Engineer: A glutamate on the target, a putative bacterial acetyltransferase, is salt-bridged to both a lysine and an arginine of our starting nanobody.

The target is: MRLECRPMTPQTPQPLTFDSLDTSSRDAVAELFTRTFTASEGEREGILVGNLASELAGLIDDQEVMAIGARQGDALVGCVIFSHLQFEHASRIFMLSPLAVRTAFQRQGIGSQLIRHGLEELQRRSVAVVVTYGDPAFYGKAGFQPIAPGTIQPPFPLSQPQGWLGCSLMGEPLPALPGRPTCVRPFRNPAYW

The nanobody is: QVQLVESGGGLVQAGGSLRLSCAASRRTFELYAMAWFRQAPGKEREFVAKIRTSSGSTTYGDSVKGRFTISRDNAEYLVYLQMDSLKPEDTAVYYCAARWFYAGFAGFGDYSYWGQGTQVTVSS

Predicted structure:
């Protein structure tokens, strides 16, 4: 009688999917940001960013906060969050922050894919401009450009004004918007800026 | 363009000390936070310490708190990692890295600039 010892059929890694998240993903989002930033910045920073991401994920809705998740199967491996900036009688403006890709999945273009999916969804929602506060070398590759002085103010004075970047979704130059906007509540701490 | 050059690695006995250096530029000291990472064979890269060179603010990984000290020399644009009470498990390649910084929360991406690494070996 022959015992069958078949080699295990190799499984193709499940492809990545990119979808809008809702508030049911809050714990997965918090875990992703906490672990990713702990690995890169240390535990204190990981906790701080994880709490920020958790608060934002709890506010996901159709109007003020949007998040795109990257999943491999059921596992969340990346997330980008966008939130509204309120200007007086102004075009719809969103801010990209924060962004994480799980450490083992980094340097595979997933961060850029998250941004692209988010910008496409915001464009479908008739958002005119997305801004971000971050490294110009990184976000420049995603189509963000320096904002001309005095055209779009940040919610708070910036420690590194060179990192205030914008991307027009309407095919036109970035508009000049009067006044300083109001950000969503989790970002209303001047020390974050 | 940011260029980072590590030095100071070597062989040291357990319980001993070693100081690593990372040479950077004035622009790096003004615009970037700097960090040390390490990677042992077969393990993921591990955060060791970071310093915001403009303010001197420091953060340490849990495995090195109380034993390692990160510091800066603004005149020579050097960042140091003083490693005391070394253990065999500290054996790794140590990398200097830089990222653009902002006040208040972690950056929007990876460390963009990395040195070549310097080997530290701690014998028992």
């Amino acid at each position: 009688m022959r015992l069958e010892c078949r080699p295990m059929t190799p499984q193709t890694p499940q492809p990545l999917t990119f979808d809008s998240l809702d508030t049911s993903s809050r714990d997965a989002v918090a875990e992703l940001f906490t672990r990713t930033f702990t690995a890169s910045e240390g535990e204190r920073e990981g906790i701080l960013v994880g709490n920020l991401a958790s608060e934002l994920a709890g506010l996901i809705d159709d109007q003020e906060v949007m998040a795109i998740g990257a999943r491999q199967g059921d596992a969340l491996v990346g997330c980008v969050i966008f939130s509204h900036l309120q200007f007086e009688h102004a075009s719809r403006i969103f801010m990209l922050s924060p962004l994480a890709v799980r450490t083992a999945f980094q340097r595979q273009g997933i961060g850029s894919q998250l941004i692209r999916h988010g910008l496409e969804e915001l464009q479908r929602r008739s958002v005119a401009v997305v801004v971000t506060y971050g490294d110009p070398a990184f976000y420049g590759k995603a189509g963000f450009q320096p904002i001309a002085p005095g055209t779009i103010q940040p919610p708070f004075p910036l420690s590194q004004p060179q990192g205030w970047l914008g991307c027009s979704l309407m095919g036109e130059p970035l508009p000049a918007l009067p006044g300083r906007p109001t950000c969503v509540r989790p970002f209303r701490n001047p020390a974050y800026w | 363009q940011v260029q980072l050059v590590e030095s100071g690695g070597g062989l040291v006995q357990a319980g001993g000390s070693l100081r690593l250096s990372c040479a950077a530029s004035r622009r790096t000291f003004e615009l970037y936070a700097m960090a040390w990472f390490r990677q042992a064979p077969g393990k993921e890269r591990e955060f060791v310490a970071k310093i915001r060179t403009s303010s001197g603010s420091t953060t340490y990984g849990d495995s090195v708190k109380g034993r390692f000290t990160i510091s800066r020399d603004n005149a020579e644009y050097l960042v140091y990692l003083q490693m005391d009470s070394l253990k065999p498990e500290d054996t790794a390649v140590y990398y200097c890295a830089a990222r653009w910084f902002y006040a208040g929360f972690a950056g929007f991406g990876d460390y963009s600039y990395w040195g070549q690494g310097t080997q530290v070996t701690v014998s028992s």

Analyst: That is target Glu41, paired with binder Lys50 and Arg99, numbering each chain sequentially rather than by antibody convention. Every structure and outcome here is computed, with no binding measured.

Engineer: Binder Thr58, in CDR2, has no lasting contact with the target. Would Thr58 to Asp disrupt binding?

Analyst: No, predicted binding looks undisturbed. Asp finds no steady partner either, which probably explains it. The starting design remains the incumbent, our best so far.

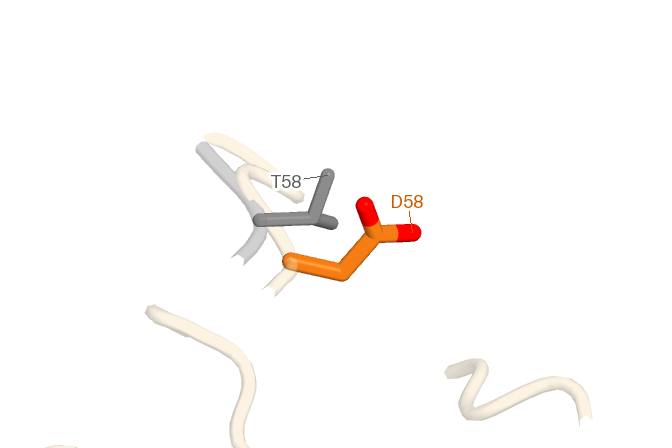
Thr58 to Asp, old side chain gray and new orange, with no target residue near enough to appear in blue. Each close-up shows one of several predicted models, with close polar atoms joined by dashes; only those that persist from model to model count as bonds in the text.

Engineer: In CDR3, Asp110 grazes target Gln106 and Arg107. After Asp110 to Tyr, does the nanobody bind more or less avidly?

Analyst: Apparently neither; modelled binding looks unchanged. The ring rests against both residues, but the added contact brings no clear benefit, so Asp stays.

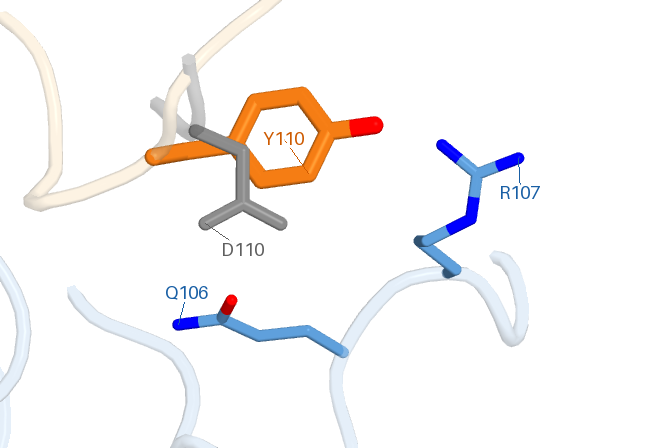
Asp110 to Tyr beside target Gln106 and Arg107.

Engineer: Gly104, also in CDR3, just brushes target Ala191 and Tyr192. What happens to binding with Gly104 to Arg?

Analyst: It is predicted to go up, and this variant becomes the incumbent. The pose shifts, with Arg forming a salt bridge to target Glu45 and lying against Leu48 and Tyr192. It plausibly supplies both a complementary charge and a long stem for packing.

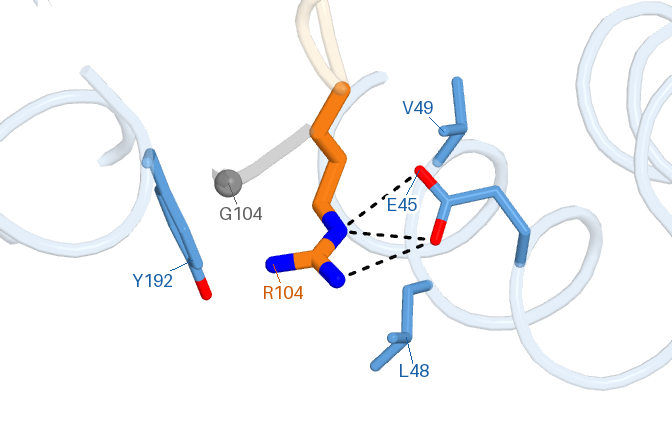
Gly104 to Arg, the old binder overlaid on the new pose, with target Glu45, Leu48, Val49 and Tyr192.

Engineer: Nearby, binder Ala106 touches target Tyr133. Would Ala106 to Leu bind better or worse than the incumbent?

Analyst: Neither; the prediction is about the same. Leu also reaches target Ser97, Thr132 and Gly134, suggesting spare room that pays little when filled. Ala stays.

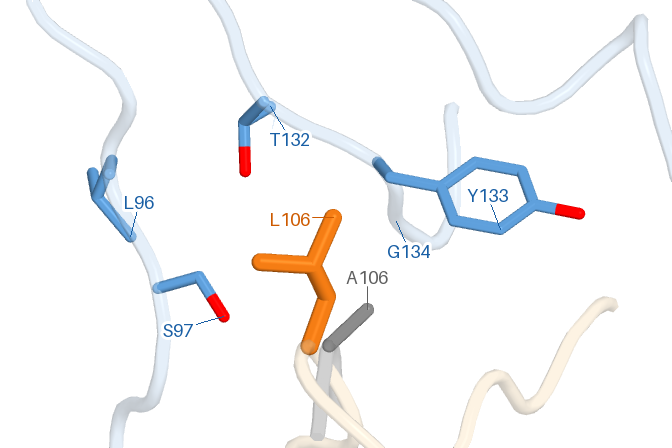
Ala106 to Leu among target Ser97, Thr132, Tyr133 and Gly134.

Engineer: Arg99, early in CDR3, has that salt bridge to target Glu41. Would Arg99 to Lys disrupt binding?

Analyst: No, computed binding holds level. Lys preserves the positive charge and the bridge, apparently enough in this setting. The incumbent keeps Arg.

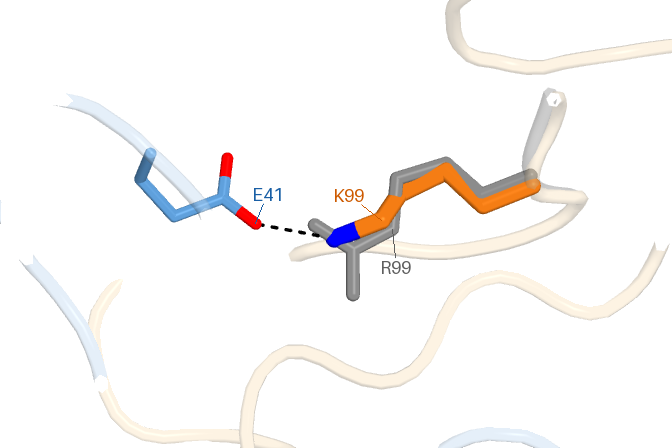
Arg99 to Lys opposite target Glu41.

Engineer: Phe101 in CDR3 lies against target Tyr133, Gly134, Asp135, Gln160 and Gly163. After Phe101 to Leu, is binding more or less avid?

Analyst: Less avid, by prediction, so Phe stays. Of those partners Leu retains only Gln160. A broad, flat ring probably spans this patch better than a branched chain.

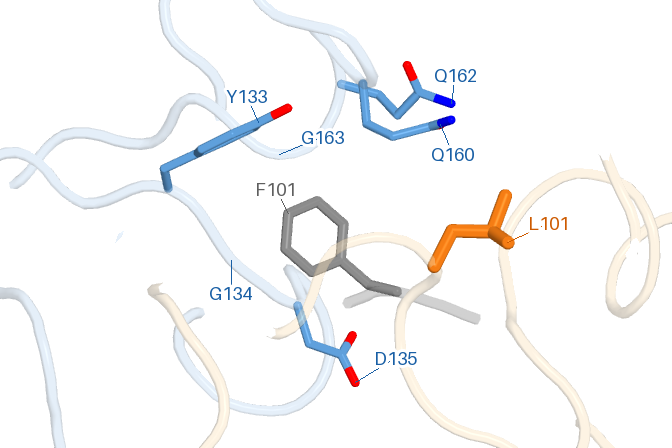
Phe101 to Leu with target Tyr133, Gly134, Asp135, Gln160 and Gly163.

Engineer: Phe105 in CDR3 nestles among target Leu52, Ser97, Phe187, Tyr192 and Trp193, its backbone hydrogen-bonded to Ser97. What happens to binding with Phe105 to Ile?

Analyst: It is expected to stay put, and Ile is not adopted. Packing moves from target Leu52 and Ser97 to Met95 and Tyr133, the Ser97 bond survives, and a backbone bond to Tyr192 appears. Gains and losses may cancel.

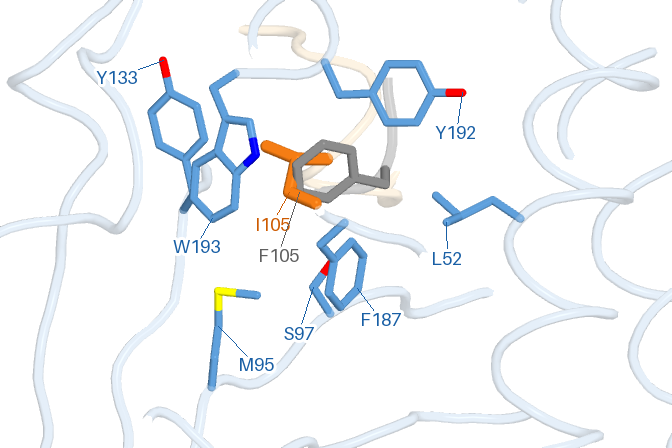
Phe105 to Ile amid target Leu52, Met95, Tyr133, Phe187, Tyr192 and Trp193.

Engineer: Back at the binder's salt bridge to target Glu41, would Arg99 to His bind better or worse than the incumbent?

Analyst: Far worse, in the prediction, so Arg stays. The bridge gives way to a hydrogen bond, the pose shifts, and binder Phe101 loses target Tyr133 and Gly134. Shorter and mostly neutral, His is presumably a poor partner for the carboxylate.

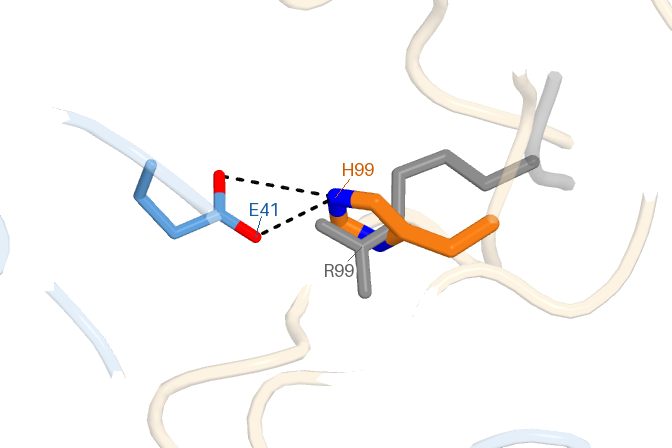
Arg99 to His opposite target Glu41.

Engineer: Binder Phe105 still sits in the pocket lined by target Phe187, Tyr192 and Trp193. Would Phe105 to Val disrupt binding?

Analyst: No, it enhances predicted binding, and Val joins Arg104 in the incumbent. It touches those aromatics plus target Met95 and Tyr133, with backbone bonds to Ser97 and Tyr192. Its compactness may help, but Ile has the same partners, so contacts alone don't explain the gain.

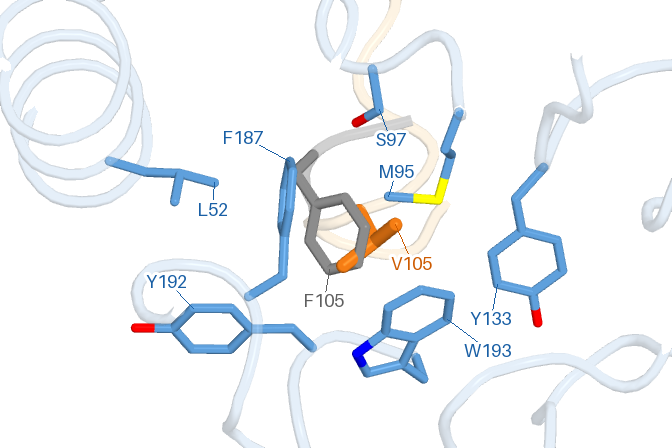
Phe105 to Val amid target Met95, Ser97, Tyr133, Phe187, Tyr192 and Trp193.

Engineer: In this incumbent, Arg99 still pairs with target Glu41. After Arg99 to Lys here, is binding more or less avid?

Analyst: Less avid, the model suggests, and Arg remains. The bridge persists, but binder Trp100 loses target Gly163 and binder Ala106 loses target Tyr133. Whether Lys can stand in seems to depend on the surrounding loop.

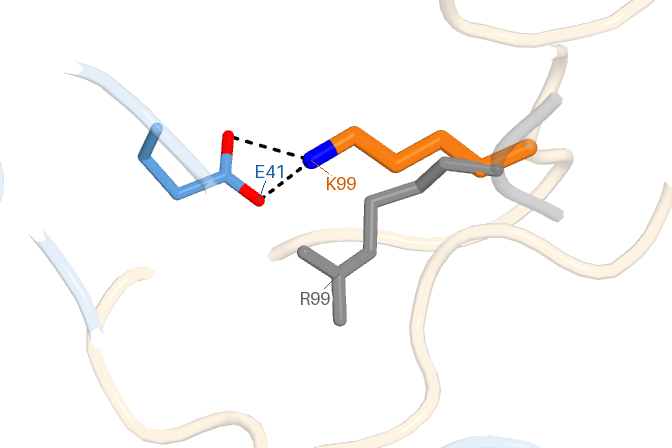
Arg99 to Lys beside target Glu41.

Engineer: Binder Ala106 still rests on target Tyr133. What happens to binding in the Ala106 to Trp variant?

Analyst: It likely stays put, going by the prediction, so Ala is retained. Trp adds contacts including target Met95, Phe187 and Trp193, and hydrogen-bonds to the Tyr192 backbone. Losses elsewhere, such as binder Phe101 leaving target Tyr133, may offset that.

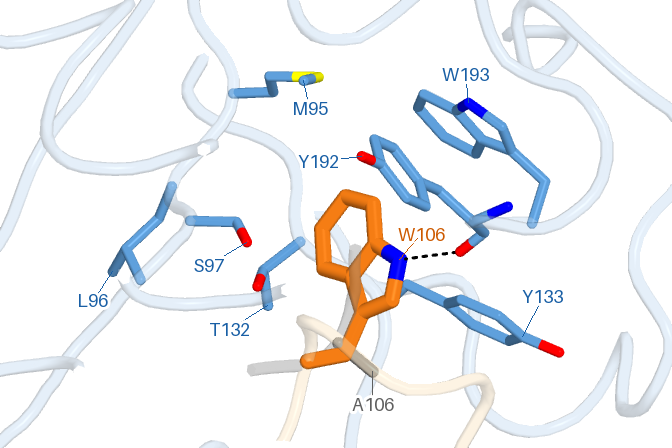
Ala106 to Trp with target Met95, Ser97, Tyr133, Tyr192 and Trp193.

Engineer: At that same contact with target Tyr133, would Ala106 to Arg bind better or worse than the incumbent?

Analyst: Worse, as modelled, and it is dropped. Arg reaches target Phe37 and forms a salt bridge with Glu41, while binder Tyr102 loses that Phe37 contact and some framework packing goes. It may be crowding a glutamate that already has partners.

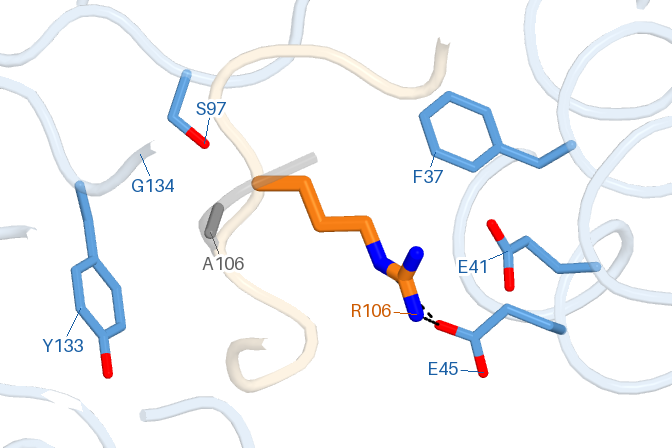
Ala106 to Arg with target Phe37, Glu41, Ser97 and Tyr133.

Engineer: Would Arg99 to Glu, at the binder's bridge to target Glu41, disrupt binding?

Analyst: Yes, predicted binding weakens, so Arg stays. Two negative charges now sit close together, probably replacing attraction with repulsion.

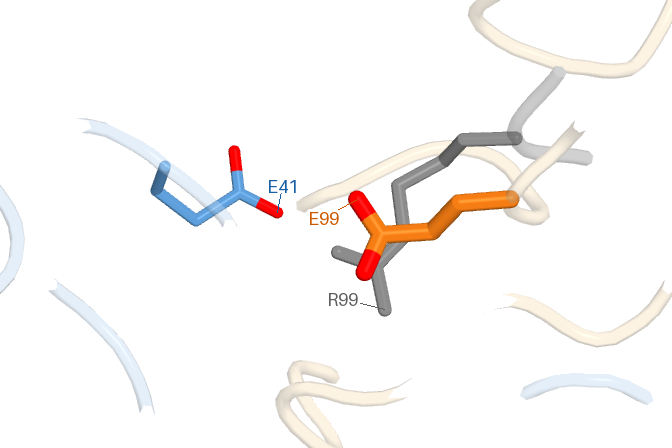
Arg99 to Glu opposite target Glu41.

Engineer: Tyr111, late in CDR3, leans on target Ser40. After Tyr111 to Trp, is binding more or less avid?

Analyst: More avid, the prediction says, and Trp enters the incumbent. It hydrogen-bonds to the backbone of target Ser40, while the backbone of binder Asp62 gains a bond to target Glu43. The indole NH may be a better-placed donor than the Tyr hydroxyl.

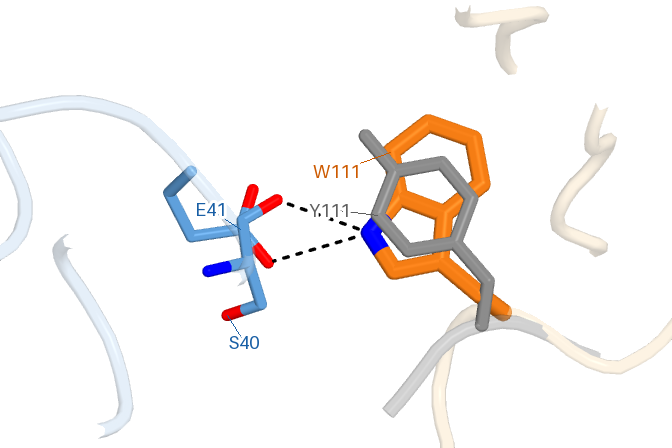
Tyr111 to Trp beside target Ser40 and Glu41.

Engineer: Binder Phe101 now contacts target Tyr133 and Gln160. What happens to binding with Phe101 to Val?

Analyst: It is predicted to fall sharply, so Phe stays. Like Leu, Val keeps target Gln160 but misses Tyr133, supporting the idea that this position needs the ring's reach.

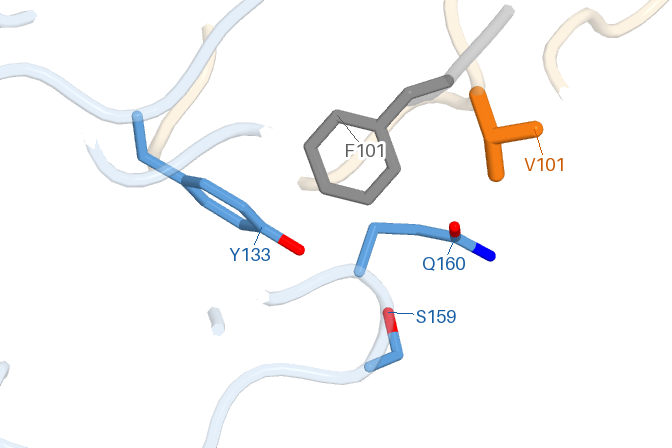
Phe101 to Val with target Tyr133, Ser159 and Gln160.

Engineer: Its CDR3 neighbor Trp100 covers target Asp135, Pro136, Gln160, Gln162 and Gly163. Would Trp100 to Leu bind better or worse than the incumbent?

Analyst: Neither; computed binding is about the same, and Trp remains. Leu gives up that packing and makes a backbone bond to target Gln160. Binder Phe101 picks up target Asp135 and Gly163, perhaps compensating.

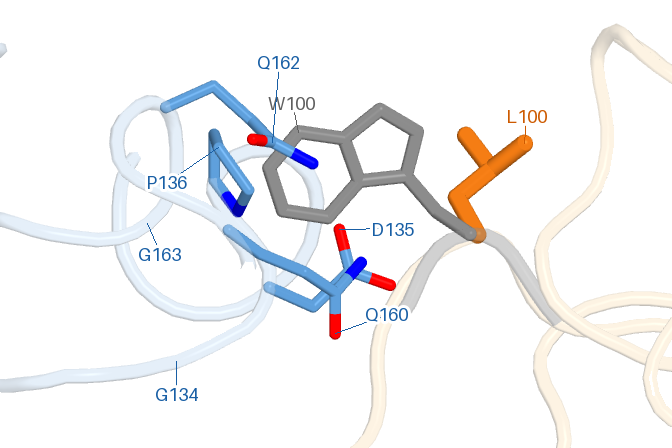
Trp100 to Leu with target Asp135, Pro136, Gln160, Gln162 and Gly163.

Engineer: Which design comes out best overall?

Analyst: The one with the substitutions Gly104 to Arg, Phe105 to Val and Tyr111 to Trp. It is predicted to bind far better than the start, with a confidently modelled interface.

Its sequence is: QVQLVESGGGLVQAGGSLRLSCAASRRTFELYAMAWFRQAPGKEREFVAKIRTSSGSTTYGDSVKGRFTISRDNAEYLVYLQMDSLKPEDTAVYYCAARWFYARVAGFGDWSYWGQGTQVTVSS

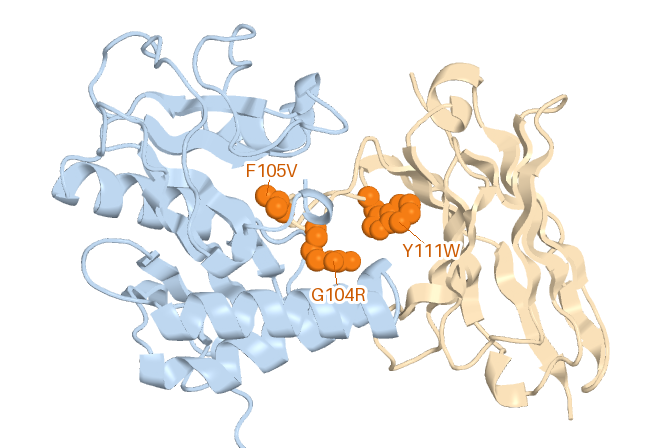
The final complex, target pale blue and binder pale orange, with side chains that differ from the start as orange spheres.

Engineer: So what does this target want from a binder?

Analyst: The predictions favor positive partners for the target's helical glutamates: binder Lys50 and Arg99 for Glu41, and Arg104 for Glu45. They also favor a ring at binder position 101 against target Tyr133, compact Val at 105 in the aromatic pocket, and Trp at 111 bonding to the backbone of target Ser40, where binder framework residues Phe37 and Phe47 also pack.

On the binder, they argue against Leu or Val at 101, Arg at 106, and His or Glu at 99, where even Lys can cost something. Extra bulk at 106 or 110 adds contacts without improving predicted binding.